# Editing an antibody Fv against a bacterial DUF2795 protein

The target is a bacterial DUF2795 domain-containing protein: MSDELLDQAMLFEVVENQLADNYPKQVTETLMRLRMTGHSREEAIELIACALAPEMIDVIEHQQSFNLDRYAGHLAQLPETPWLTDEE

The starting binder is an antibody Fv: VH: EVQLVESGGGLVQPGGSLRLSCVASGLTFEGYAMSWVRQAPGKGLEWVSAIIPDILLIYYSDSVKGRFTISRDSSMNTLYLQMDSLRVEDTAVYFCARSPISARGRVFFIVDYFDYWGQGTLVTVSS VL: QSVVTQPPSVSAAPGQKVTISCSGGSFIGGNNYVSWYQQLPGTAPKLLIYDNNKRPSGIPDRFSGSKSGTSATLDITGLQTGDEADYYCGTGDSSRNSGVFGGGTKLTVL

Modelled complex:
Amino acid sequence: MSDELLDQAMLFEVVENQLADNYPKQVTETLMRLRMTGHSREEAIELIACALAPEMIDVIEHQQSFNLDRYAGHLAQLPETPWLTDEE
Amino acid sequence: EVQLVESGGGLVQPGGSLRLSCVASGLTFEGYAMSWVRQAPGKGLEWVSAIIPDILLIYYSDSVKGRFTISRDSSMNTLYLQMDSLRVEDTAVYFCARSPISARGRVFFIVDYFDYWGQGTLVTVSS
Amino acid sequence: QSVVTQPPSVSAAPGQKVTISCSGGSFIGGNNYVSWYQQLPGTAPKLLIYDNNKRPSGIPDRFSGSKSGTSATLDITGLQTGDEADYYCGTGDSSRNSGVFGGGTKLTVL
Repeated sequence: MSDELLDQAMLFEVVENQLADNYPKQVTETLMRLRMTGHSREEAIELIACALAPEMIDVIEHQQSFNLDRYAGHLAQLPETPWLTDEE
Repeated sequence: EVQLVESGGGLVQPGGSLRLSCVASGLTFEGYAMSWVRQAPGKGLEWVSAIIPDILLIYYSDSVKGRFTISRDSSMNTLYLQMDSLRVEDTAVYFCARSPISARGRVFFIVDYFDYWGQGTLVTVSS
Repeated sequence: QSVVTQPPSVSAAPGQKVTISCSGGSFIGGNNYVSWYQQLPGTAPKLLIYDNNKRPSGIPDRFSGSKSGTSATLDITGLQTGDEADYYCGTGDSSRNSGVFGGGTKLTVL
């Protein structure tokens, strides 16, 4: 069994589902922005997954409602990830 | 009153399509997983698909993967099941059910137990 | 895929006790918790037991569950004619991110 609650493949699948659903719209908008500023699609998905991971942990592990405002705020800061400093 | 109400069932030929809906009132999808569970006439319960609507984490049983698509509306009160390429063996009553999400040890369960169930909608696939 | 097995039927007289088993190797063992459902004729399933042995509000204490090793049981005491139904055990399958049900047990109250 995996030693981690979330794995990278699960995070990437969720990002792809958000893109396919166009919800939240900020995910598609962020992908487009990162691509236009020099990131490959794969790099952009990885960056978006960094914003997604703490939100998924809150939903899955802590049984909390999804915090769209916090997710959108983190997406807007990409490629910077200040929420992932030493706390990981 | 807490309710889940399915609709969209009917008679369809093999190879056809149907779209099922499940409308919730008095309960929330937030922080939960939602599932479709089916029961062929005279048979047992079979889990079909689940979604965590908040984050769009989605899983399917092997028997329906590639043919069925689970989704929900943006207001988080309606669950859908788009059923394509229907087969005779898909004939069943389809239930909408809610499950808490659990993390125990190093694993999580998108499906744990079903605390609320709808009354079901019948899908019949027949020539 | 592992099979989750229940006896196809059980019967007992009103007032008696019945035990319904649920066996499933890796599905029942480990971190997997077992739930139980009652399905009265022509109706949707209803949750009786979750987390192996917990009752939701409104379920009388004559319904009880337990889990040991790779097997779980539902005990029903003080049988009533209204208990005549199909009973299913269920569990999650973390390796396939899915749900699994036992085959069901028809309870007849004679």

The site combines a hydrophobic patch (target M10, V14, M56, V59, I60 and F66) with polar neighbors (target N17, Q18 and D21), mostly on helices. The Fv initially meets it mainly through CDR-H2 and CDR-H3.

Binder chains are called VH and VL, and numbering is sequential along each chain. All structures and outcomes here are computed predictions rather than experimental measurements. Each design is compared with the parent, the best design so far.

## Design 1: VH V107->L

What does VH V107->L, a small enlargement in CDR-H3, do?

Prediction: The edit is a predicted loss and is dropped. Valine and leucine both just graze target L5, while neighboring VH R106 stops packing against target D3. The extra carbon may disturb the loop without earning a useful contact.

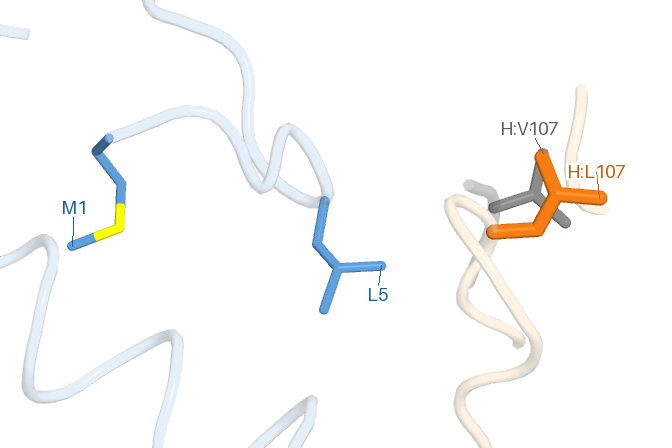
VH V107->L is shown near target M1 and L5, with the old side chain gray, the new one orange and target residues blue. Dashes in these pictures mark polar contacts in a single prediction; the discussion ignores those that don't recur across predictions.

## Design 2: VH I58->N

How does CDR-H2 respond to a polar amide, VH I58->N?

Prediction: This is a far poorer predicted binder, so the parent stays. Isoleucine only brushes target E13 and N17, yet with asparagine the complex cannot be modelled reliably. Such light contacts do not explain the result; isoleucine may help support the loop itself.

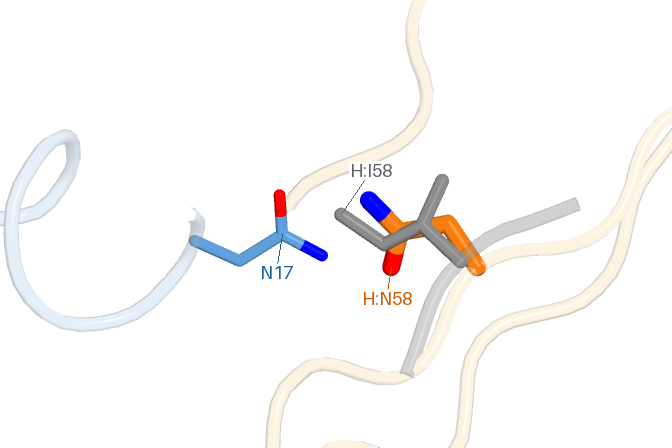
VH I58->N is shown beside target N17.

## Design 3: VH L56->V

What follows when VH L56->V shortens a CDR-H2 side chain?

Prediction: A large predicted loss follows, and leucine stays. It lies against target N17, Q18 and D21 and hydrogen-bonds to N17 through its backbone. Valine leaves the binding arrangement uncertain. Being shorter and branched next to the backbone, it may be unable to reproduce that fit.

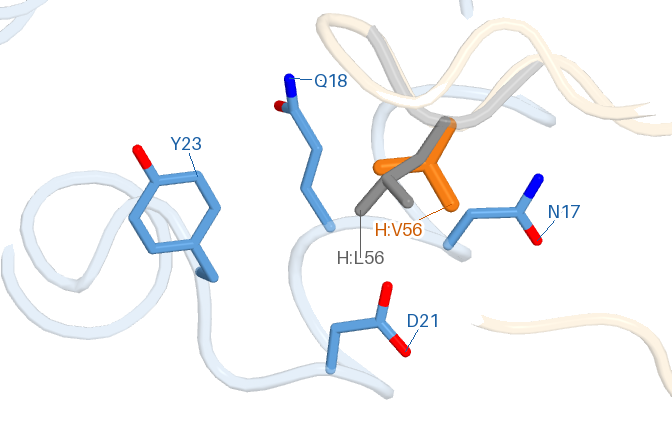
VH L56->V is shown with target N17, Q18, D21 and Y23.

## Design 4: VH I58->R

What is the effect of a positive charge, VH I58->R?

Prediction: The edit is predicted to impair binding severely and is discarded. Isoleucine sits lightly against target E13 and N17, whereas the arginine design has no dependable placement. Arginine could in principle pair with glutamate, but the loop may depend more on a hydrophobic residue here.

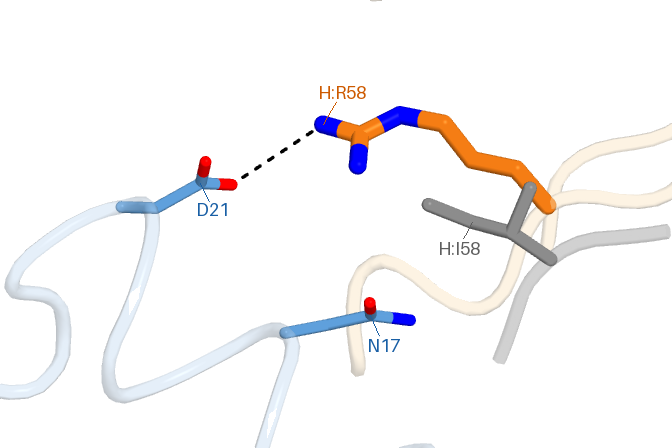
VH I58->R is shown near target N17 and D21.

## Design 5: VH I55->M

How does VH I55->M, one hydrophobic residue for another, fare?

Prediction: It gives a much poorer predicted binder, and isoleucine remains. In the parent, this CDR-H2 residue nestles among target M56, V59, I60 and F66. With methionine, no convincing complex emerges. Its longer, more flexible chain probably fits the patch less well than a compact, branched one.

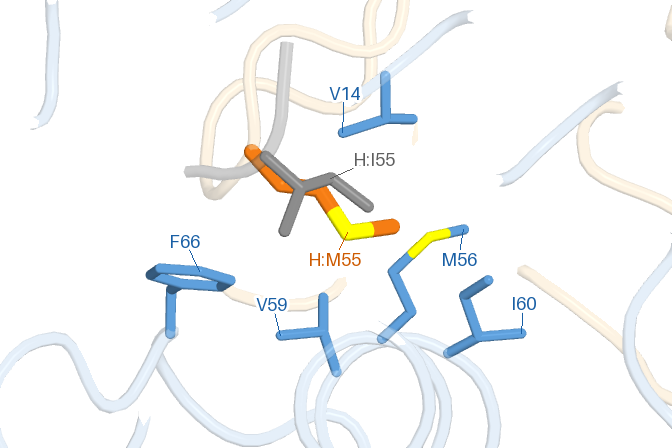
VH I55->M is shown among target V14, M56, V59, I60 and F66.

## Design 6: VH L56->I

What happens when VH L56->I moves a branch without changing size?

Prediction: The predicted loss is large, so the parent stands. Leucine's packing against target N17, Q18 and D21 and its backbone bond to N17 give way to an uncertain complex. The two residues are isomers, which points to shape as the likely cause.

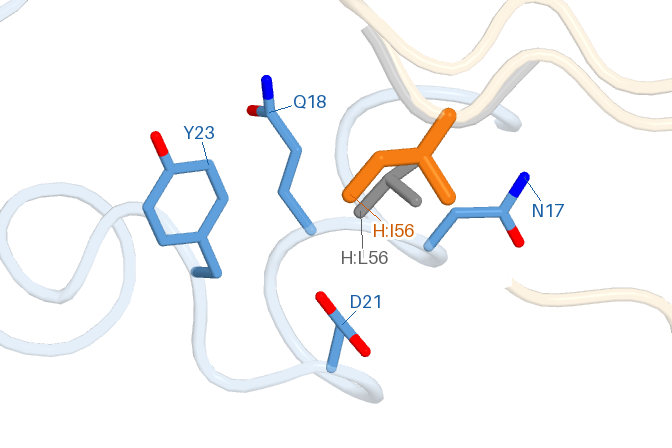
VH L56->I is shown with target N17, Q18, D21 and Y23.

## Design 7: VH L56->F

How does an aromatic ring, VH L56->F, compare?

Prediction: Phenylalanine is predicted to impair binding and is not kept. It preserves the backbone bond to target N17 and packing with N17 and D21, but loses Q18. VH R106 also stops packing against target D3. A flat ring may follow this surface less closely than leucine.

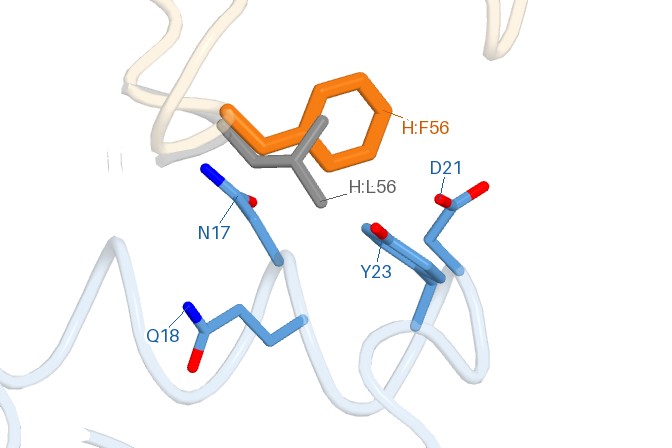
VH L56->F is shown with target N17, Q18, D21 and Y23.

## Design 8: VH D54->E

What comes of lengthening an acidic CDR-H2 residue, VH D54->E?

Prediction: The edit is a predicted gain, and this design becomes the parent. Aspartate rests against target F66; glutamate keeps that contact and adds a hydrogen bond to the F66 backbone. The extra methylene probably brings the carboxylate within reach. The gain comes even though VH R106 loses its packing with target D3.

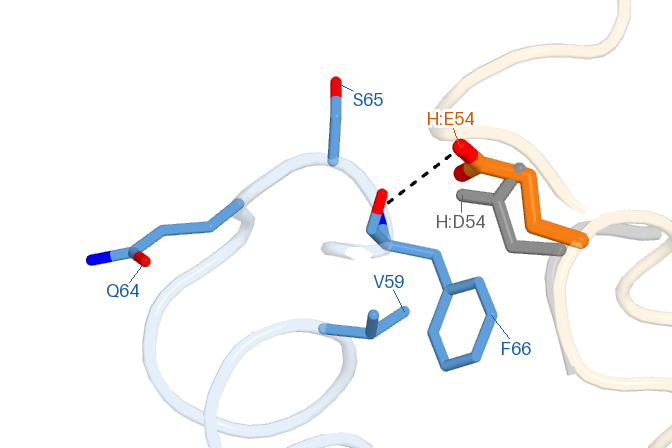
VH D54->E is shown with target V59, Q64, S65 and F66.

## Design 9: VH V107->L

With VH E54 in place, what does VH V107->L do?

Prediction: It again makes a poorer predicted binder, so valine stays. Either residue merely skims target L5, and no other contact changes. The contacts do not explain this loss, which also weakens the idea that VH R106 accounts for design 1.

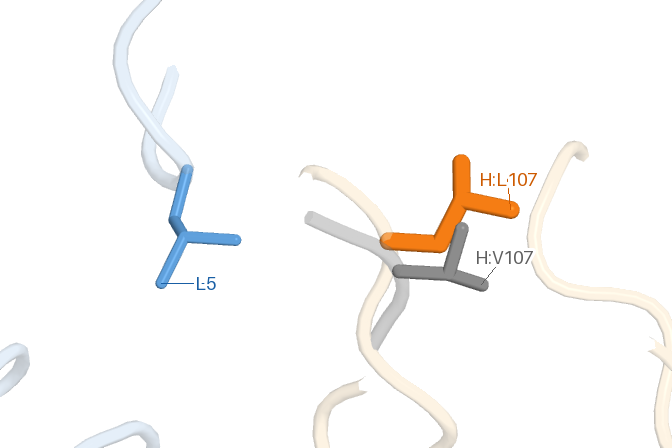
VH V107->L is shown beside target L5.

## Design 10: VH L56->F

How does VH L56->F behave in this parent?

Prediction: It brings a large predicted loss and is set aside. Leucine holds its usual place against target N17, Q18 and D21, but the phenylalanine design can no longer be positioned with confidence. The cost of an edit can evidently depend on the surrounding sequence.

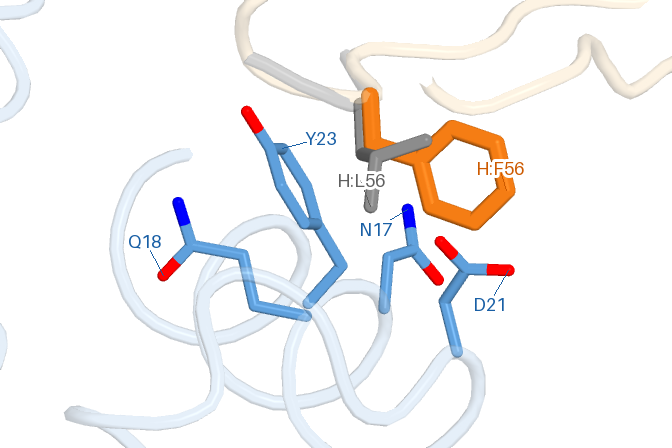
VH L56->F is shown near target N17, Q18, D21 and Y23.

## Design 11: VH F108->L

What if VH F108->L replaces a CDR-H3 ring with an aliphatic chain?

Prediction: The edit is predicted to impair binding, and phenylalanine stays. In this parent the ring leans on target I60, while leucine reaches L5, M10 and I60. VH A103 picks up target L5, but VH I55 loses target V59. Touching more residues need not mean fitting better, and the ring may seat the loops more favorably.

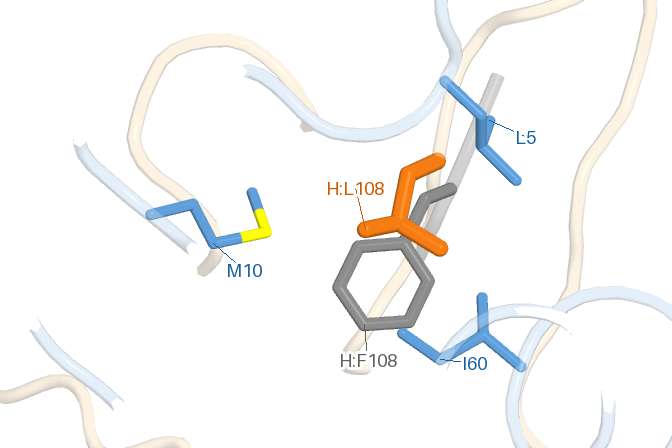
VH F108->L is shown with target L5, M10 and I60.

## Design 12: VH Y113->P

What does a proline toward the end of CDR-H3, VH Y113->P, bring?

Prediction: The result is a better predicted binder and the new parent. Neither residue makes lasting contact with the target. Elsewhere, VH R106 gains packing with target E4, and VH I55 loses target I60. The benefit is presumably indirect: proline restricts the backbone and may favor a useful loop shape.

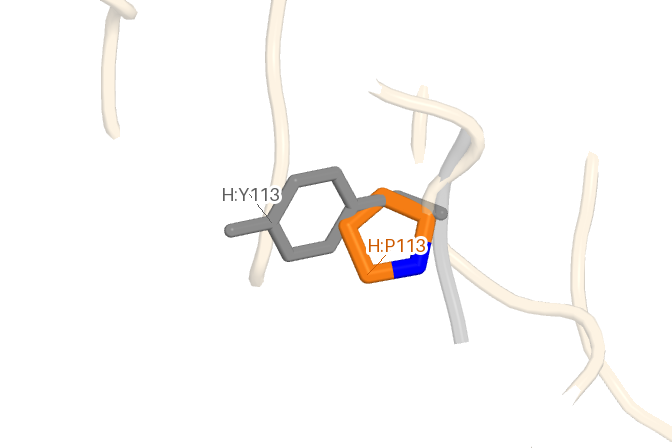
VH Y113->P is shown with no target residue close enough to draw.

## Design 13: VH I58->E

How is a negative charge, VH I58->E, received?

Prediction: This is a far poorer predicted binder, and isoleucine is retained. Isoleucine grazes target N17; glutamate grazes both E13 and N17. New packing appears between VH E54 and target S65, VH I55 and target I60, and VH S74 and target Y23, without rescuing the design. Repulsion from target E13 could contribute, but asparagine and arginine also fare badly, so lost hydrophobic character is the likelier shared cause.

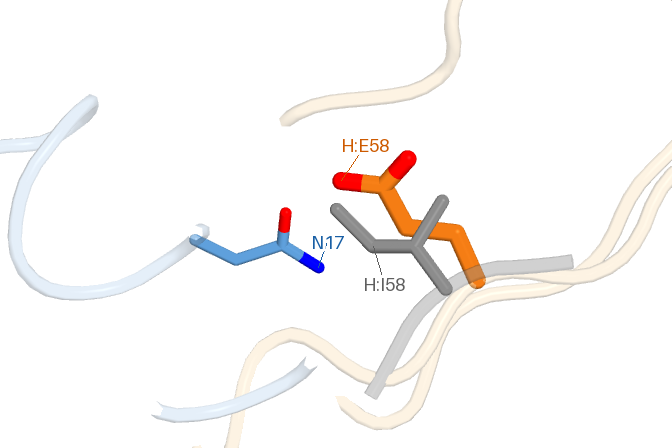
VH I58->E is shown beside target N17.

## Design 14: VH G105->N

What changes when VH G105->N adds a side chain in CDR-H3?

Prediction: Predicted binding is essentially unchanged, and the parent keeps glycine. Its faint contact with target L5 disappears, and asparagine finds no steady partner. This position seems to contribute little directly.

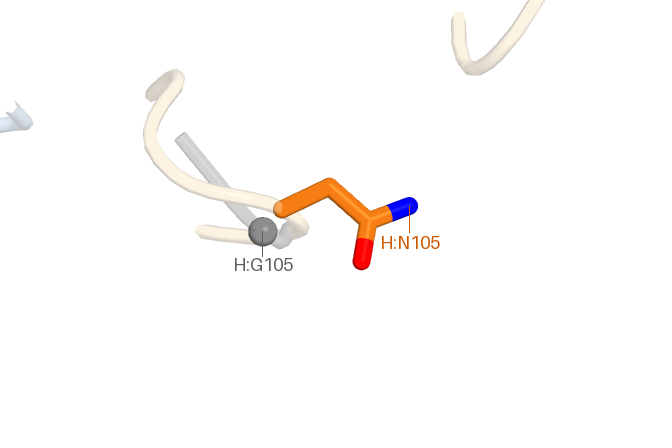
VH G105->N is shown without target residues, none being near enough.

## Design 15: VH R106->Y

How does trading charge for a ring, VH R106->Y, turn out?

Prediction: The edit is predicted to be about neutral, so arginine stays. This CDR-H3 residue packs against target E4 and forms a salt bridge with it. Tyrosine gives up the bridge but lies against target D3 and E4, while VH E54 gains target S65. Either the packing compensates or the bridge is worth little.

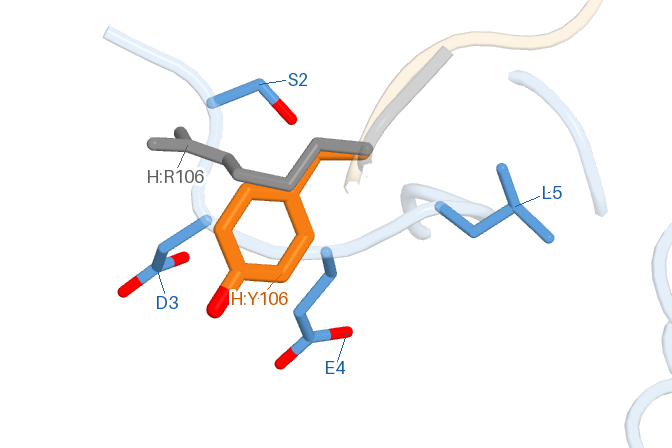
VH R106->Y is shown with target S2, D3, E4 and L5.

## Design 16: VH L56->I

What does VH L56->I do alongside VH E54 and P113?

Prediction: It is a predicted loss, and leucine remains. This time isoleucine keeps the backbone bond to target N17 and the packing with N17, Q18 and D21. VH R106 shifts its packing from target E4 to D3, VH E54 gains target S65, and VH S74 gains target Y23. These contacts do not explain the loss, though branching beside the backbone may strain the loop.

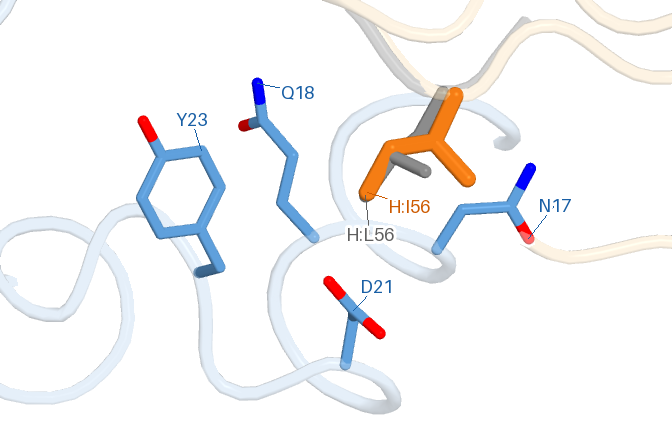
VH L56->I is shown near target N17, Q18, D21 and Y23.

## Design 17: VH I52->W

What happens when VH I52->W puts a bulky ring in CDR-H2?

Prediction: The edit is predicted to improve binding and is carried forward. Isoleucine scarcely reaches target V59 and I60, whereas tryptophan settles against M56 and V59, probably filling unused space over the hydrophobic patch. Its neighbors adjust: VH I55 exchanges target V59 for V14 and gains a backbone hydrogen bond to target Q18, which VH L56 no longer packs against.

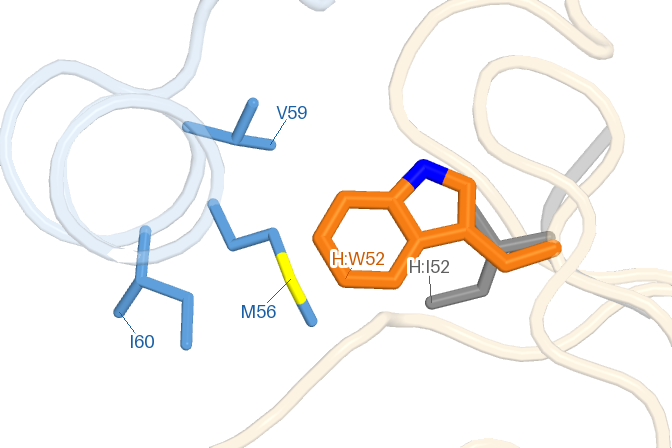
VH I52->W is shown with target M56, V59 and I60.

## Design 18: VH E54->D

With VH W52 present, what does the reversal VH E54->D do?

Prediction: A large predicted loss results, so glutamate stays. Aspartate still touches target F66 but loses the hydrogen bond to its backbone and the packing with target S65. VH F108 also loses target I57, while VH R72 gains target Y23. Since the charge is unchanged, this supports the inference that reach matters here.

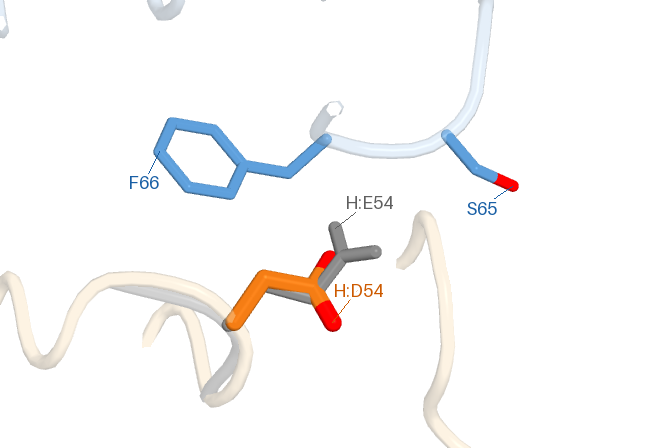
VH E54->D is shown beside target S65 and F66.

## The final design

The best overall is design 17, which carries VH D54->E, Y113->P and I52->W, with VL unchanged. It is a far better predicted binder than the starting Fv, and its interface is modelled with confidence.

Final sequence: VH: EVQLVESGGGLVQPGGSLRLSCVASGLTFEGYAMSWVRQAPGKGLEWVSAIWPEILLIYYSDSVKGRFTISRDSSMNTLYLQMDSLRVEDTAVYFCARSPISARGRVFFIVDPFDYWGQGTLVTVSS VL: QSVVTQPPSVSAAPGQKVTISCSGGSFIGGNNYVSWYQQLPGTAPKLLIYDNNKRPSGIPDRFSGSKSGTSATLDITGLQTGDEADYYCGTGDSSRNSGVFGGGTKLTVL

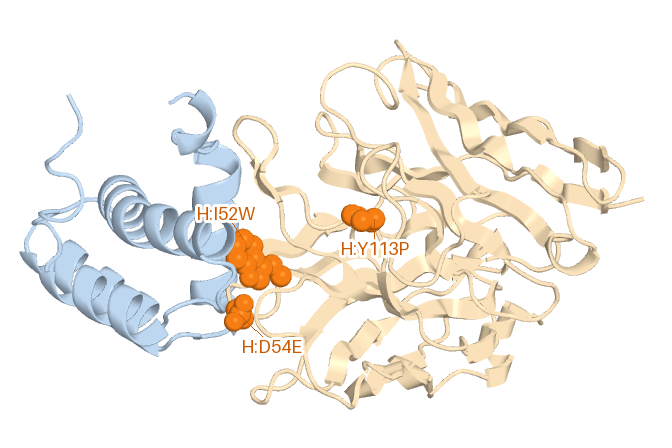
The final complex is shown with the target pale blue, the binder pale orange and the side chains that differ from the start as orange spheres.

## What this target wants from a binder

The predictions favor a closely fitted CDR-H2. That means a large aromatic at VH 52 against target M56 and V59, and glutamate at VH 54 to reach the target F66 backbone. They favor isoleucine at VH 55 among target V14, M56 and F66, and leucine at VH 56 against target N17 and D21. VH I58 is preferred despite its slight contact. VH L57 covers target M10 and V14, and framework VH R72 pairs with target D21, though neither is tested by an edit.

In CDR-H3, the predictions favor phenylalanine at VH 108, which ends up against target L6, M10, M56, I57 and I60. They also favor valine at VH 107 and proline at VH 113, the latter probably for loop shape. VH 105 and 106 each tolerate the one replacement tried.

The edits to avoid, by these predictions, are polar or charged residues at VH 58, a shorter acid at VH 54, and seemingly mild hydrophobic swaps at VH 55, 56, 107 and 108, where the shape of the side chain appears to matter as well as its chemistry.